# Mutating a minibinder against peptidyl-tRNA hydrolase

The target is peptidyl-tRNA hydrolase from mosquitoes (Culicidae).

Target sequence: MNLLKSVVKAVAGPTKMVLVVRSDLGLKKGKIASQCAHAAVMCYVRSASVNESMLKRWLVQGQPKIVVKVDDLEGMERIAELAAEKKVVAEIVRDAGRTQVQSGTETVLGLGPDSAEVIDSLAGHLKLM

Starting binder sequence: QKNPKNKEKRHAVRRDLRFLLDIREPAVEFARKRGASEEQLEEIREKFEKGKEKFEAIIEALQ

Folding the sequences together gives this model.
């Protein structure tokens, strides 16, 4: 496994998934964690349907994930639009309204998995949570 | 005559080689769709060939 991981990374390049959290919502750590987990699962399911070879590369590479923050909904939606233009998987988590925020509130944008270069072009400027 | 202690190791390395070969053309096509030149696509294929050779050398060493 470790040799396959390093060879795949060397020949096809590093991969990652980025989870973009809205910092303007004031979500508590537990909510952030659950919403990010939801986004990662949504990205996995979509990638299995539309980009299985990229999903396999990311899985072999250890499923690297980075959590970052964006200032508000407009910023998050702008990144989602750019992802669609680049044909990068983008999934928006909408809260069910059980705590902290109203039902349907967009809380986390999941990006990828995709090549690290492409993901960085979308969200490399955002700060880590 | 092949060394029976290495049978499972050879099988595991062949499985990994198959994985590498299975993703090669999808990786090339992905790069093409994102605007890679034919020269860049050939460079990607050369990297995959070197990866393939590495696994083949390990399989041979595990005779």
């Amino acid at each position: 496994m470790n040799l396959l991981k390093s060879v795949v990374k060397a020949v096809a390049g590093p991969t990652k998934m980025v989870l973009v959290v809205r910092s303007d919502l004031g979500l508590k750590k537990g909510k952030i964690a659950s919403q990010c987990a939801h986004a990662a699962v949504m990205c996995y399911v979509r990638s299995a349907s539309v980009n299985e070879s990229m999903l396999k590369r990311w899985l072999v590479q250890g499923q690297p994930k980075i959590v970052v923050k964006v200032d508000d909904l407009e910023g998050m939606e702008r990144i989602a639009e750019l992802a669609a233009e680049k044909k990068v998987v983008a999934e928006i988590v909408r809260d069910a309204g059980r705590t902290q925020v109203q039902s349907g509130t967009e809380t986390v944008l999941g990006l990828g998995p995709d090549s690290a270069e492409v993901i960085d072009s979308l969200a490399g400027h955002l700060k880590l949570m | 005559q092949k060394n029976p202690k290495n049978k499972e190791k050879r099988h595991a390395v062949r499985r990994d080689l198959r994985f590498l070969l299975d993703i090669r053309e999808p990786a090339v096509e992905f790069a093409r769709k994102r605007g890679a030149s034919e020269e860049q696509l050939e460079e990607i294929r050369e990297k995959f060939e070197k990866g393939k050779e590495k696994f083949e050398a390990i399989i041979e060493a595990l005779q």

All structures and binding effects described here are predicted by computation, and none has been measured.

## 1. F48I

The first mutant carries F48I in helix 2 of the starting binder, which serves as the template, and the modelled interface deteriorates. In the template, the F48 ring rests against V11 in the target's N-terminal helix. With isoleucine there, the binder can no longer be placed reliably on the target, so there are no new contacts to compare. Isoleucine is hydrophobic too, but it is shorter and branches at the β-carbon, which suggests that shape and reach matter here. The template keeps F48.

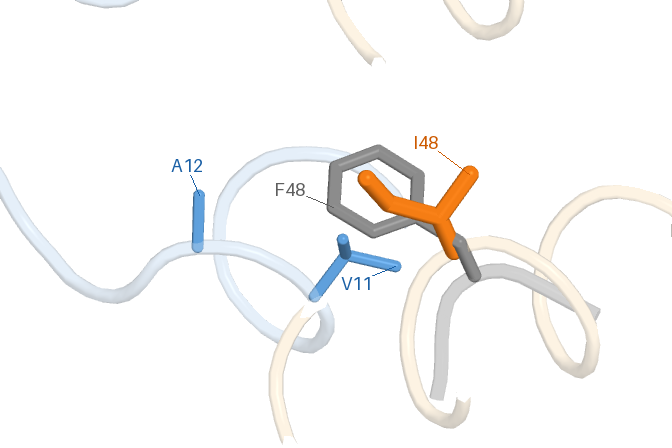
F48I beside target V11 and A12, with the old side chain in gray, the new one in orange and the target's residues in blue. The close-ups each come from a single predicted structure, whose polar contacts are dashed; the text follows the consensus of the predictions, so the two can differ.

## 2. K47L

K47L, one position earlier in helix 2, is expected to hurt binding. Binder K47 also lies against target V11, a reminder that lysine has a hydrocarbon stem able to cover a nonpolar surface. Leucine might seem a natural partner for valine, yet the mutant has no dependable binding arrangement. The length, flexibility or charge of lysine may be needed, and K47 stays.

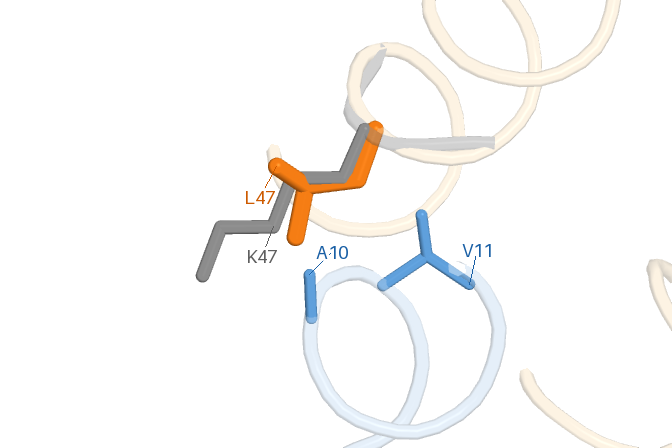
K47L near target A10 and V11, with the mutant laid onto the template's pose.

## 3. A27S

With A27S in helix 1, the modelled interface improves. Binder A27 has no consistent contact with the target, whereas serine just reaches target S53 and R57. Farther along helix 1, binder R34 gains a hydrogen bond to the backbone of target K87.

A small hydroxyl-bearing side chain plausibly suits these polar neighbours better than a methyl group does. Its contacts are faint, however, so the benefit may partly reflect a change in how the helix sits. The A27S mutant becomes the template.

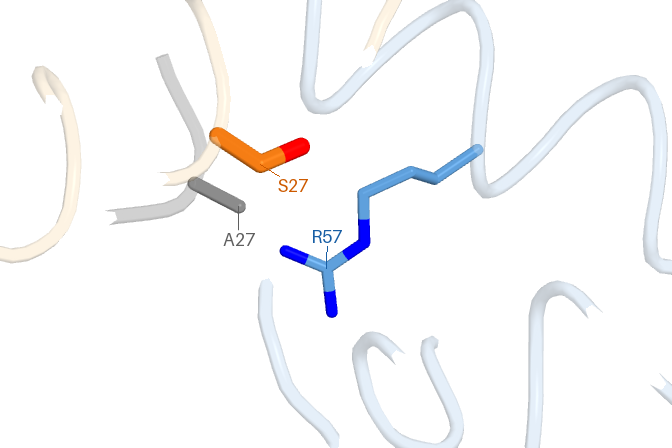
A27S shown with target R57.

## 4. S27D

Mutating the same position again, S27D, leaves the modelled interface about as good as before. Where serine only brushes the target, aspartate forms a hydrogen bond with target S53 and a salt bridge with target R57. Binder F19 also gains contact with target V8, binder I23 with target R57, and binder R34 hydrogen-bonds to the backbone of target K86.

Added contacts need not make a better design. A carboxylate must shed some water to enter an interface, and that cost may cancel what its new partners provide. The template retains S27.

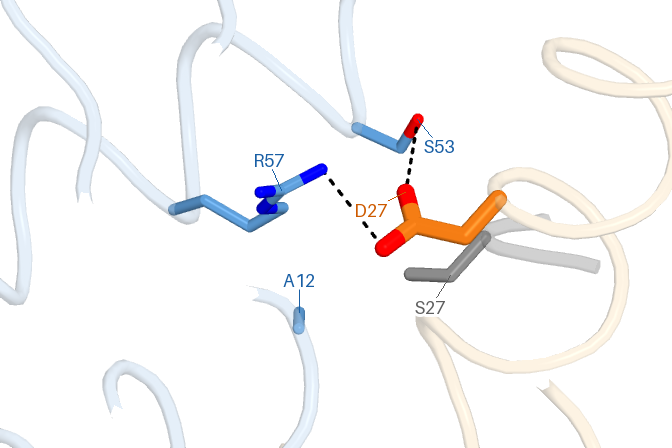
S27D among target A12, S53 and R57.

## 5. F30H

F30H, about a turn farther along helix 1, is expected to help. Binder F30 sits against target N51 and M54, while histidine touches both only lightly. Other parts of the helix gain contact: binder F19 with target V8, binder P26 with target S53, and binder R34 with target V118.

One interpretation is that the smaller, more polar ring fits this partly polar patch and lets the rest of the helix settle against the target. The mutation is carried forward, giving the template A27S/F30H.

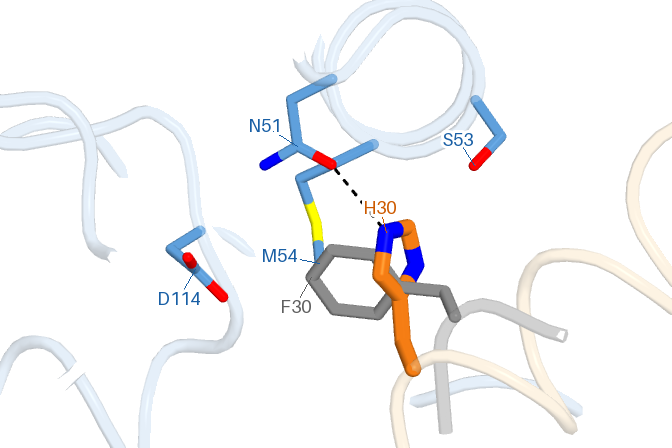
F30H with target N51, S53, M54 and D114.

## 6. F19Y

F19Y adds a hydroxyl to a ring on helix 1, and the modelled interface deteriorates sharply. Binder F19 spans two target helices, meeting L4 and V8 on one and K56 and V60 on the other. Tyrosine keeps target L4, K56 and V60 and hydrogen-bonds to the K56 backbone, but loses V8. Binder I23 gains contact with target K56, while binder R34 no longer rests on target V118.

Accommodating a hydroxyl in this largely nonpolar site probably displaces the ring, at a cost that the hydrogen bond does not repay. F19 is kept.

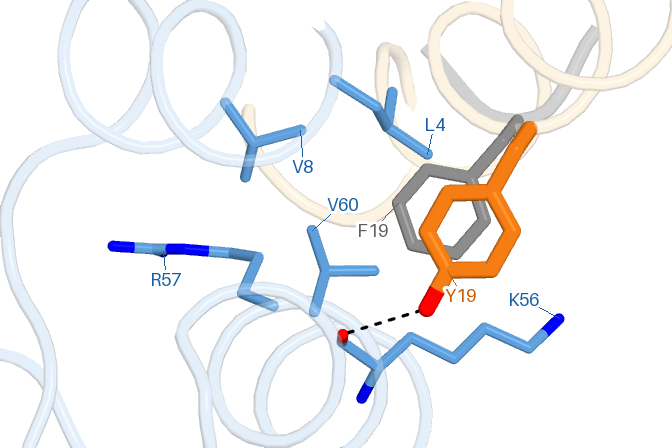
F19Y surrounded by target L4, V8, K56, R57 and V60.

## 7. K54I

The modelled interface improves when K54I is made in helix 2. Binder K54 grazes target V7, and the isoleucine instead grazes target L3. Such marginal contacts do not explain the gain, although removing a charge next to the hydrophobic face of the target's N-terminal helix may be favorable. The template is now A27S/F30H/K54I.

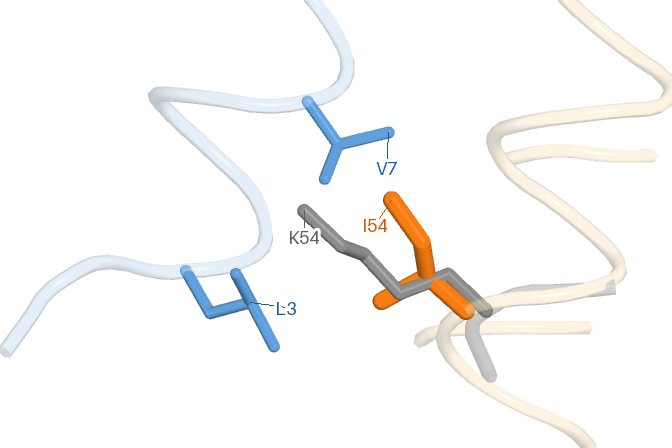
K54I next to target L3 and V7.

## 8. F19V

On this template, F19V is expected to hurt. The phenylalanine contacts target L4, V8, K56 and V60, but valine reaches only L4. Binder R34 also loses its hydrogen bond to the backbone of target K86 and its contact with target V118. Valine is suitably nonpolar but appears too short to bridge the two target helices, and the effect extends to the far end of the binder's helix 1. The template is unchanged.

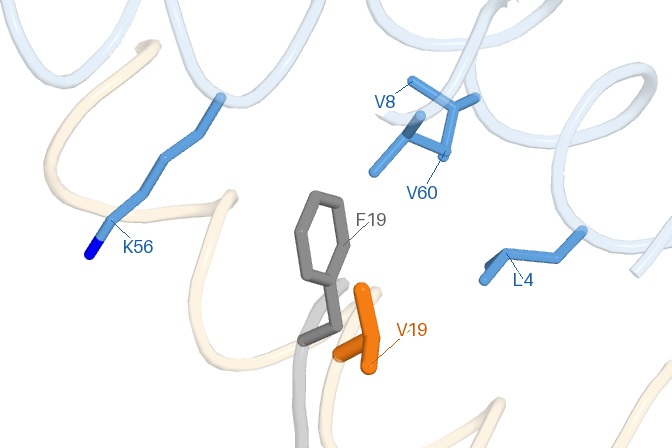
F19V shown with target L4, V8, K56 and V60.

## 9. F48I

F48I is now made in the A27S/F30H/K54I background, where the modelled interface deteriorates greatly. Binder F48 here covers target V11 and A12, and its replacement again leaves the binder's position uncertain. The mutations adopted elsewhere evidently do not compensate for losing the ring, so F48 remains.

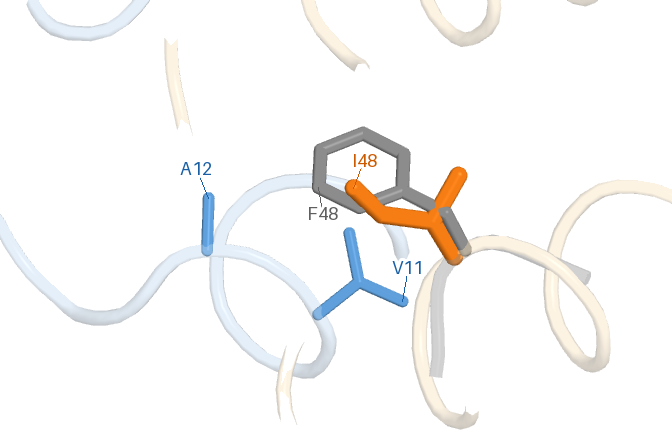
F48I alongside target V11 and A12.

## 10. F19Y

Repeated with K54I present, F19Y is expected to hurt severely. As before, tyrosine gives up target V8, retains target L4, K56 and V60, and hydrogen-bonds to the K56 backbone, while binder I23 gains contact with target K56.

This time binder P26 parts from target S53, binder H30 parts from target M54, and binder R34 loses its bond to the backbone of target K86. Losses on successive turns suggest that a poor fit at position 19 disturbs the seating of the whole helix. The mutation is not retained.

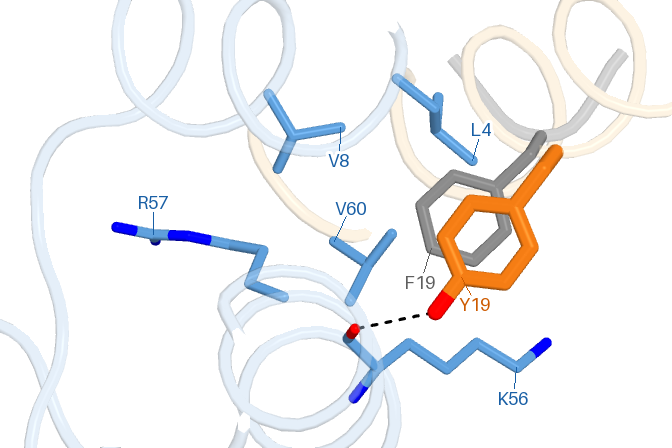
F19Y with target L4, V8, K56, R57 and V60.

## 11. F48Y

With F48Y in helix 2, the modelled interface deteriorates. Tyrosine holds on to target V11 but loses A12. Other contacts with the target's N-terminal helix go too: binder F19 and I23 lose target V8, and binder L20 loses target V7. In exchange, binder I23 meets target K56 and binder H30 hydrogen-bonds to target N51.

On this template tyrosine is less damaging than isoleucine, so an aromatic ring seems to supply part of what the site needs. Its hydroxyl may interfere with a close fit to the nonpolar helix. The template keeps phenylalanine.

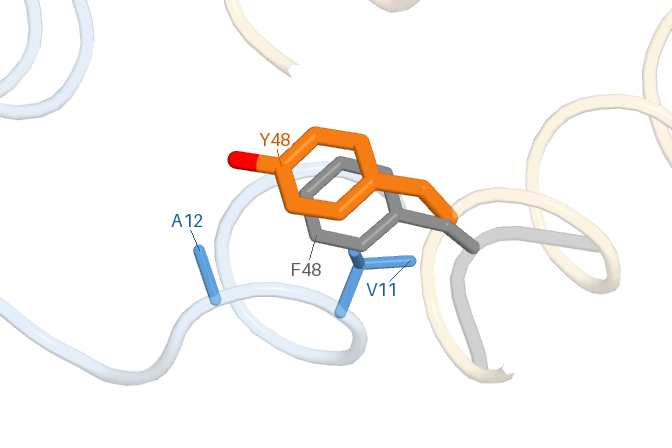
F48Y beside target V11 and A12.

## 12. K47V

K47V is expected to hurt a great deal. In the template, binder K47 leans on target V11, whereas the mutant yields no trustworthy model of the complex. Valine, like leucine, is shorter than lysine and uncharged, and its β-branching also makes it a poorer helix former. Any of these differences could contribute, and without reliable contacts they cannot be separated. K47 is retained.

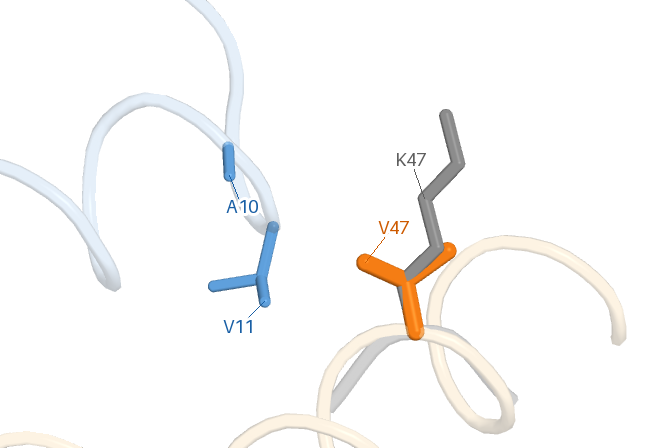
K47V near target A10 and V11.

## 13. I23L

I23L, in helix 1, is expected to make little difference. Binder I23 contacts target V8, and leucine preserves that contact while also reaching target S53 and R57. Meanwhile, binder F19 loses target V8. The gains and the loss may balance, and the position appears to accept either isomer. With no clear advantage to leucine, the template keeps I23.

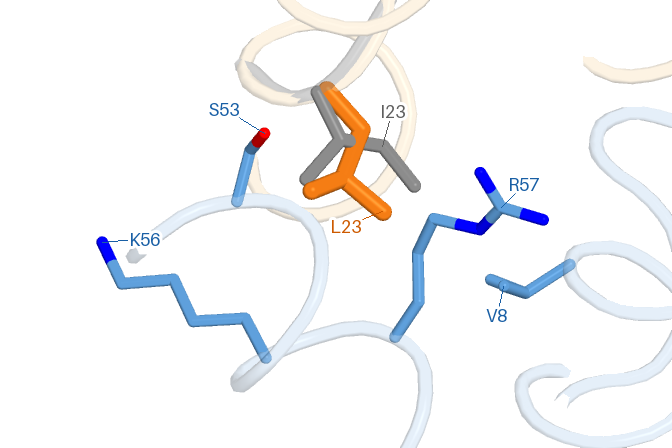
I23L among target V8, S53, K56 and R57.

## 14. I23V

After I23V at the same position, the modelled interface deteriorates markedly. Isoleucine reaches target V8, but valine, only one carbon smaller, makes no persistent contact with the target. Read together with the leucine mutant, this suggests that reach matters more than where the side chain branches: both side chains that extend to a δ-carbon meet target V8, and the shorter one falls short. I23 stays.

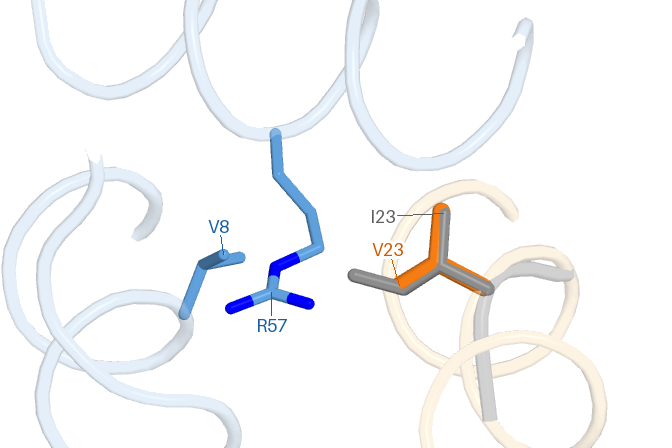
I23V shown with target V8 and R57.

## 15. P26F

P26F, within helix 1, is expected to hurt substantially. Both proline and phenylalanine contact target S53, so the larger side chain finds no new partner. Elsewhere, binder F19 loses target V8 and K56, and binder R34 loses its hydrogen bond to the backbone of target K86.

Replacing a proline often stabilizes a helix, but here it may provide a bend that matches the target. Alternatively, the bulky ring may push the helix out of position. The template retains P26.

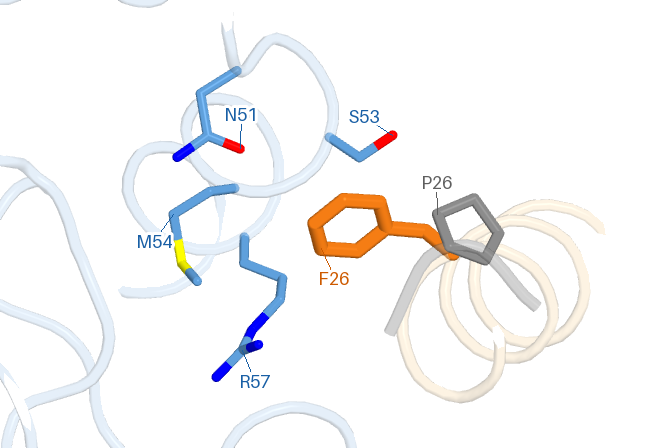
P26F with target N51, S53, M54 and R57.

## 16. D16F

The mutant D16F places an aromatic ring earlier in helix 1, and the modelled interface deteriorates strongly. Binder D16 lies against target L4, which might seem to invite a hydrophobic replacement, yet the mutant has no well-defined placement on the target. The ring may crowd the site, or the aspartate's charge may support the binder's arginine-rich helix; the contacts cannot decide between these explanations. D16 is kept.

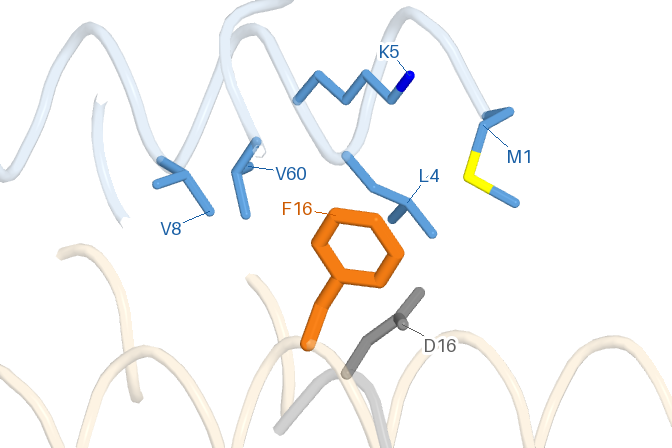
D16F near target M1, L4, K5, V8 and V60.

## The final design

The best design is the template carrying A27S/F30H/K54I. Its modelled interface improves greatly on that of the starting binder and is predicted with confidence.

Final binder sequence: QKNPKNKEKRHAVRRDLRFLLDIREPSVEHARKRGASEEQLEEIREKFEKGKEIFEAIIEALQ

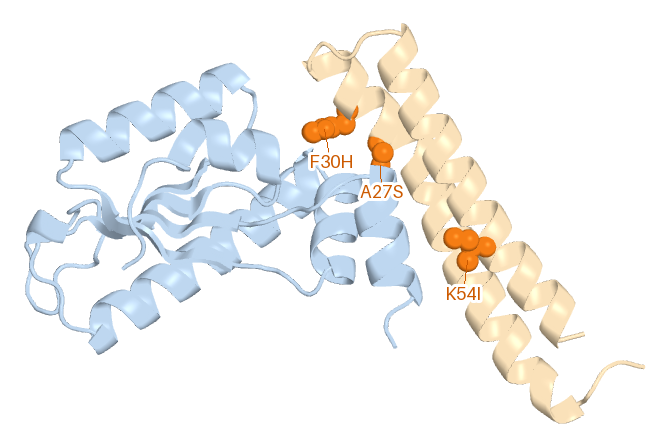
The whole final complex, with the target in pale blue, the binder in pale orange and the side chains changed by A27S/F30H/K54I as orange spheres.

## What this target wants from a binder

The predictions favor a close, nonpolar fit around the target's N-terminal helix. From binder helix 1, D16 meets target L4, L20 meets target V7 and I23 meets target V8, while binder F19 links target L4 and V8 to K56 and V60. From binder helix 2, K47 and F48 cover target V11, F48 also meets target A12, and F55 lies across target L3, L4 and V7. At the other end of the interface, binder R34 forms a salt bridge with target D114, hydrogen-bonds to the backbone of target K86 and K87, and rests on target V118. Binder L20, R34 and F55 are not mutated, so their importance is inferred from contacts alone.

Among the residues tried, the predictions prefer phenylalanine at binder positions 19 and 48, isoleucine or leucine at 23, aspartate at 16, proline at 26 and lysine at 47. The gains come from residues that touch the target only lightly when introduced: a small polar serine at 27, where aspartate does about as well, histidine at 30 and isoleucine at 54.

The predictions disfavor shrinking binder positions 19, 23 or 48, adding a hydroxyl to the rings at 19 or 48, and making the hydrophobic replacements tried at 16, 26 and 47. They favor refining the rim while preserving the fit of the hydrophobic centre, with each new hydrogen bond weighed against the packing it displaces.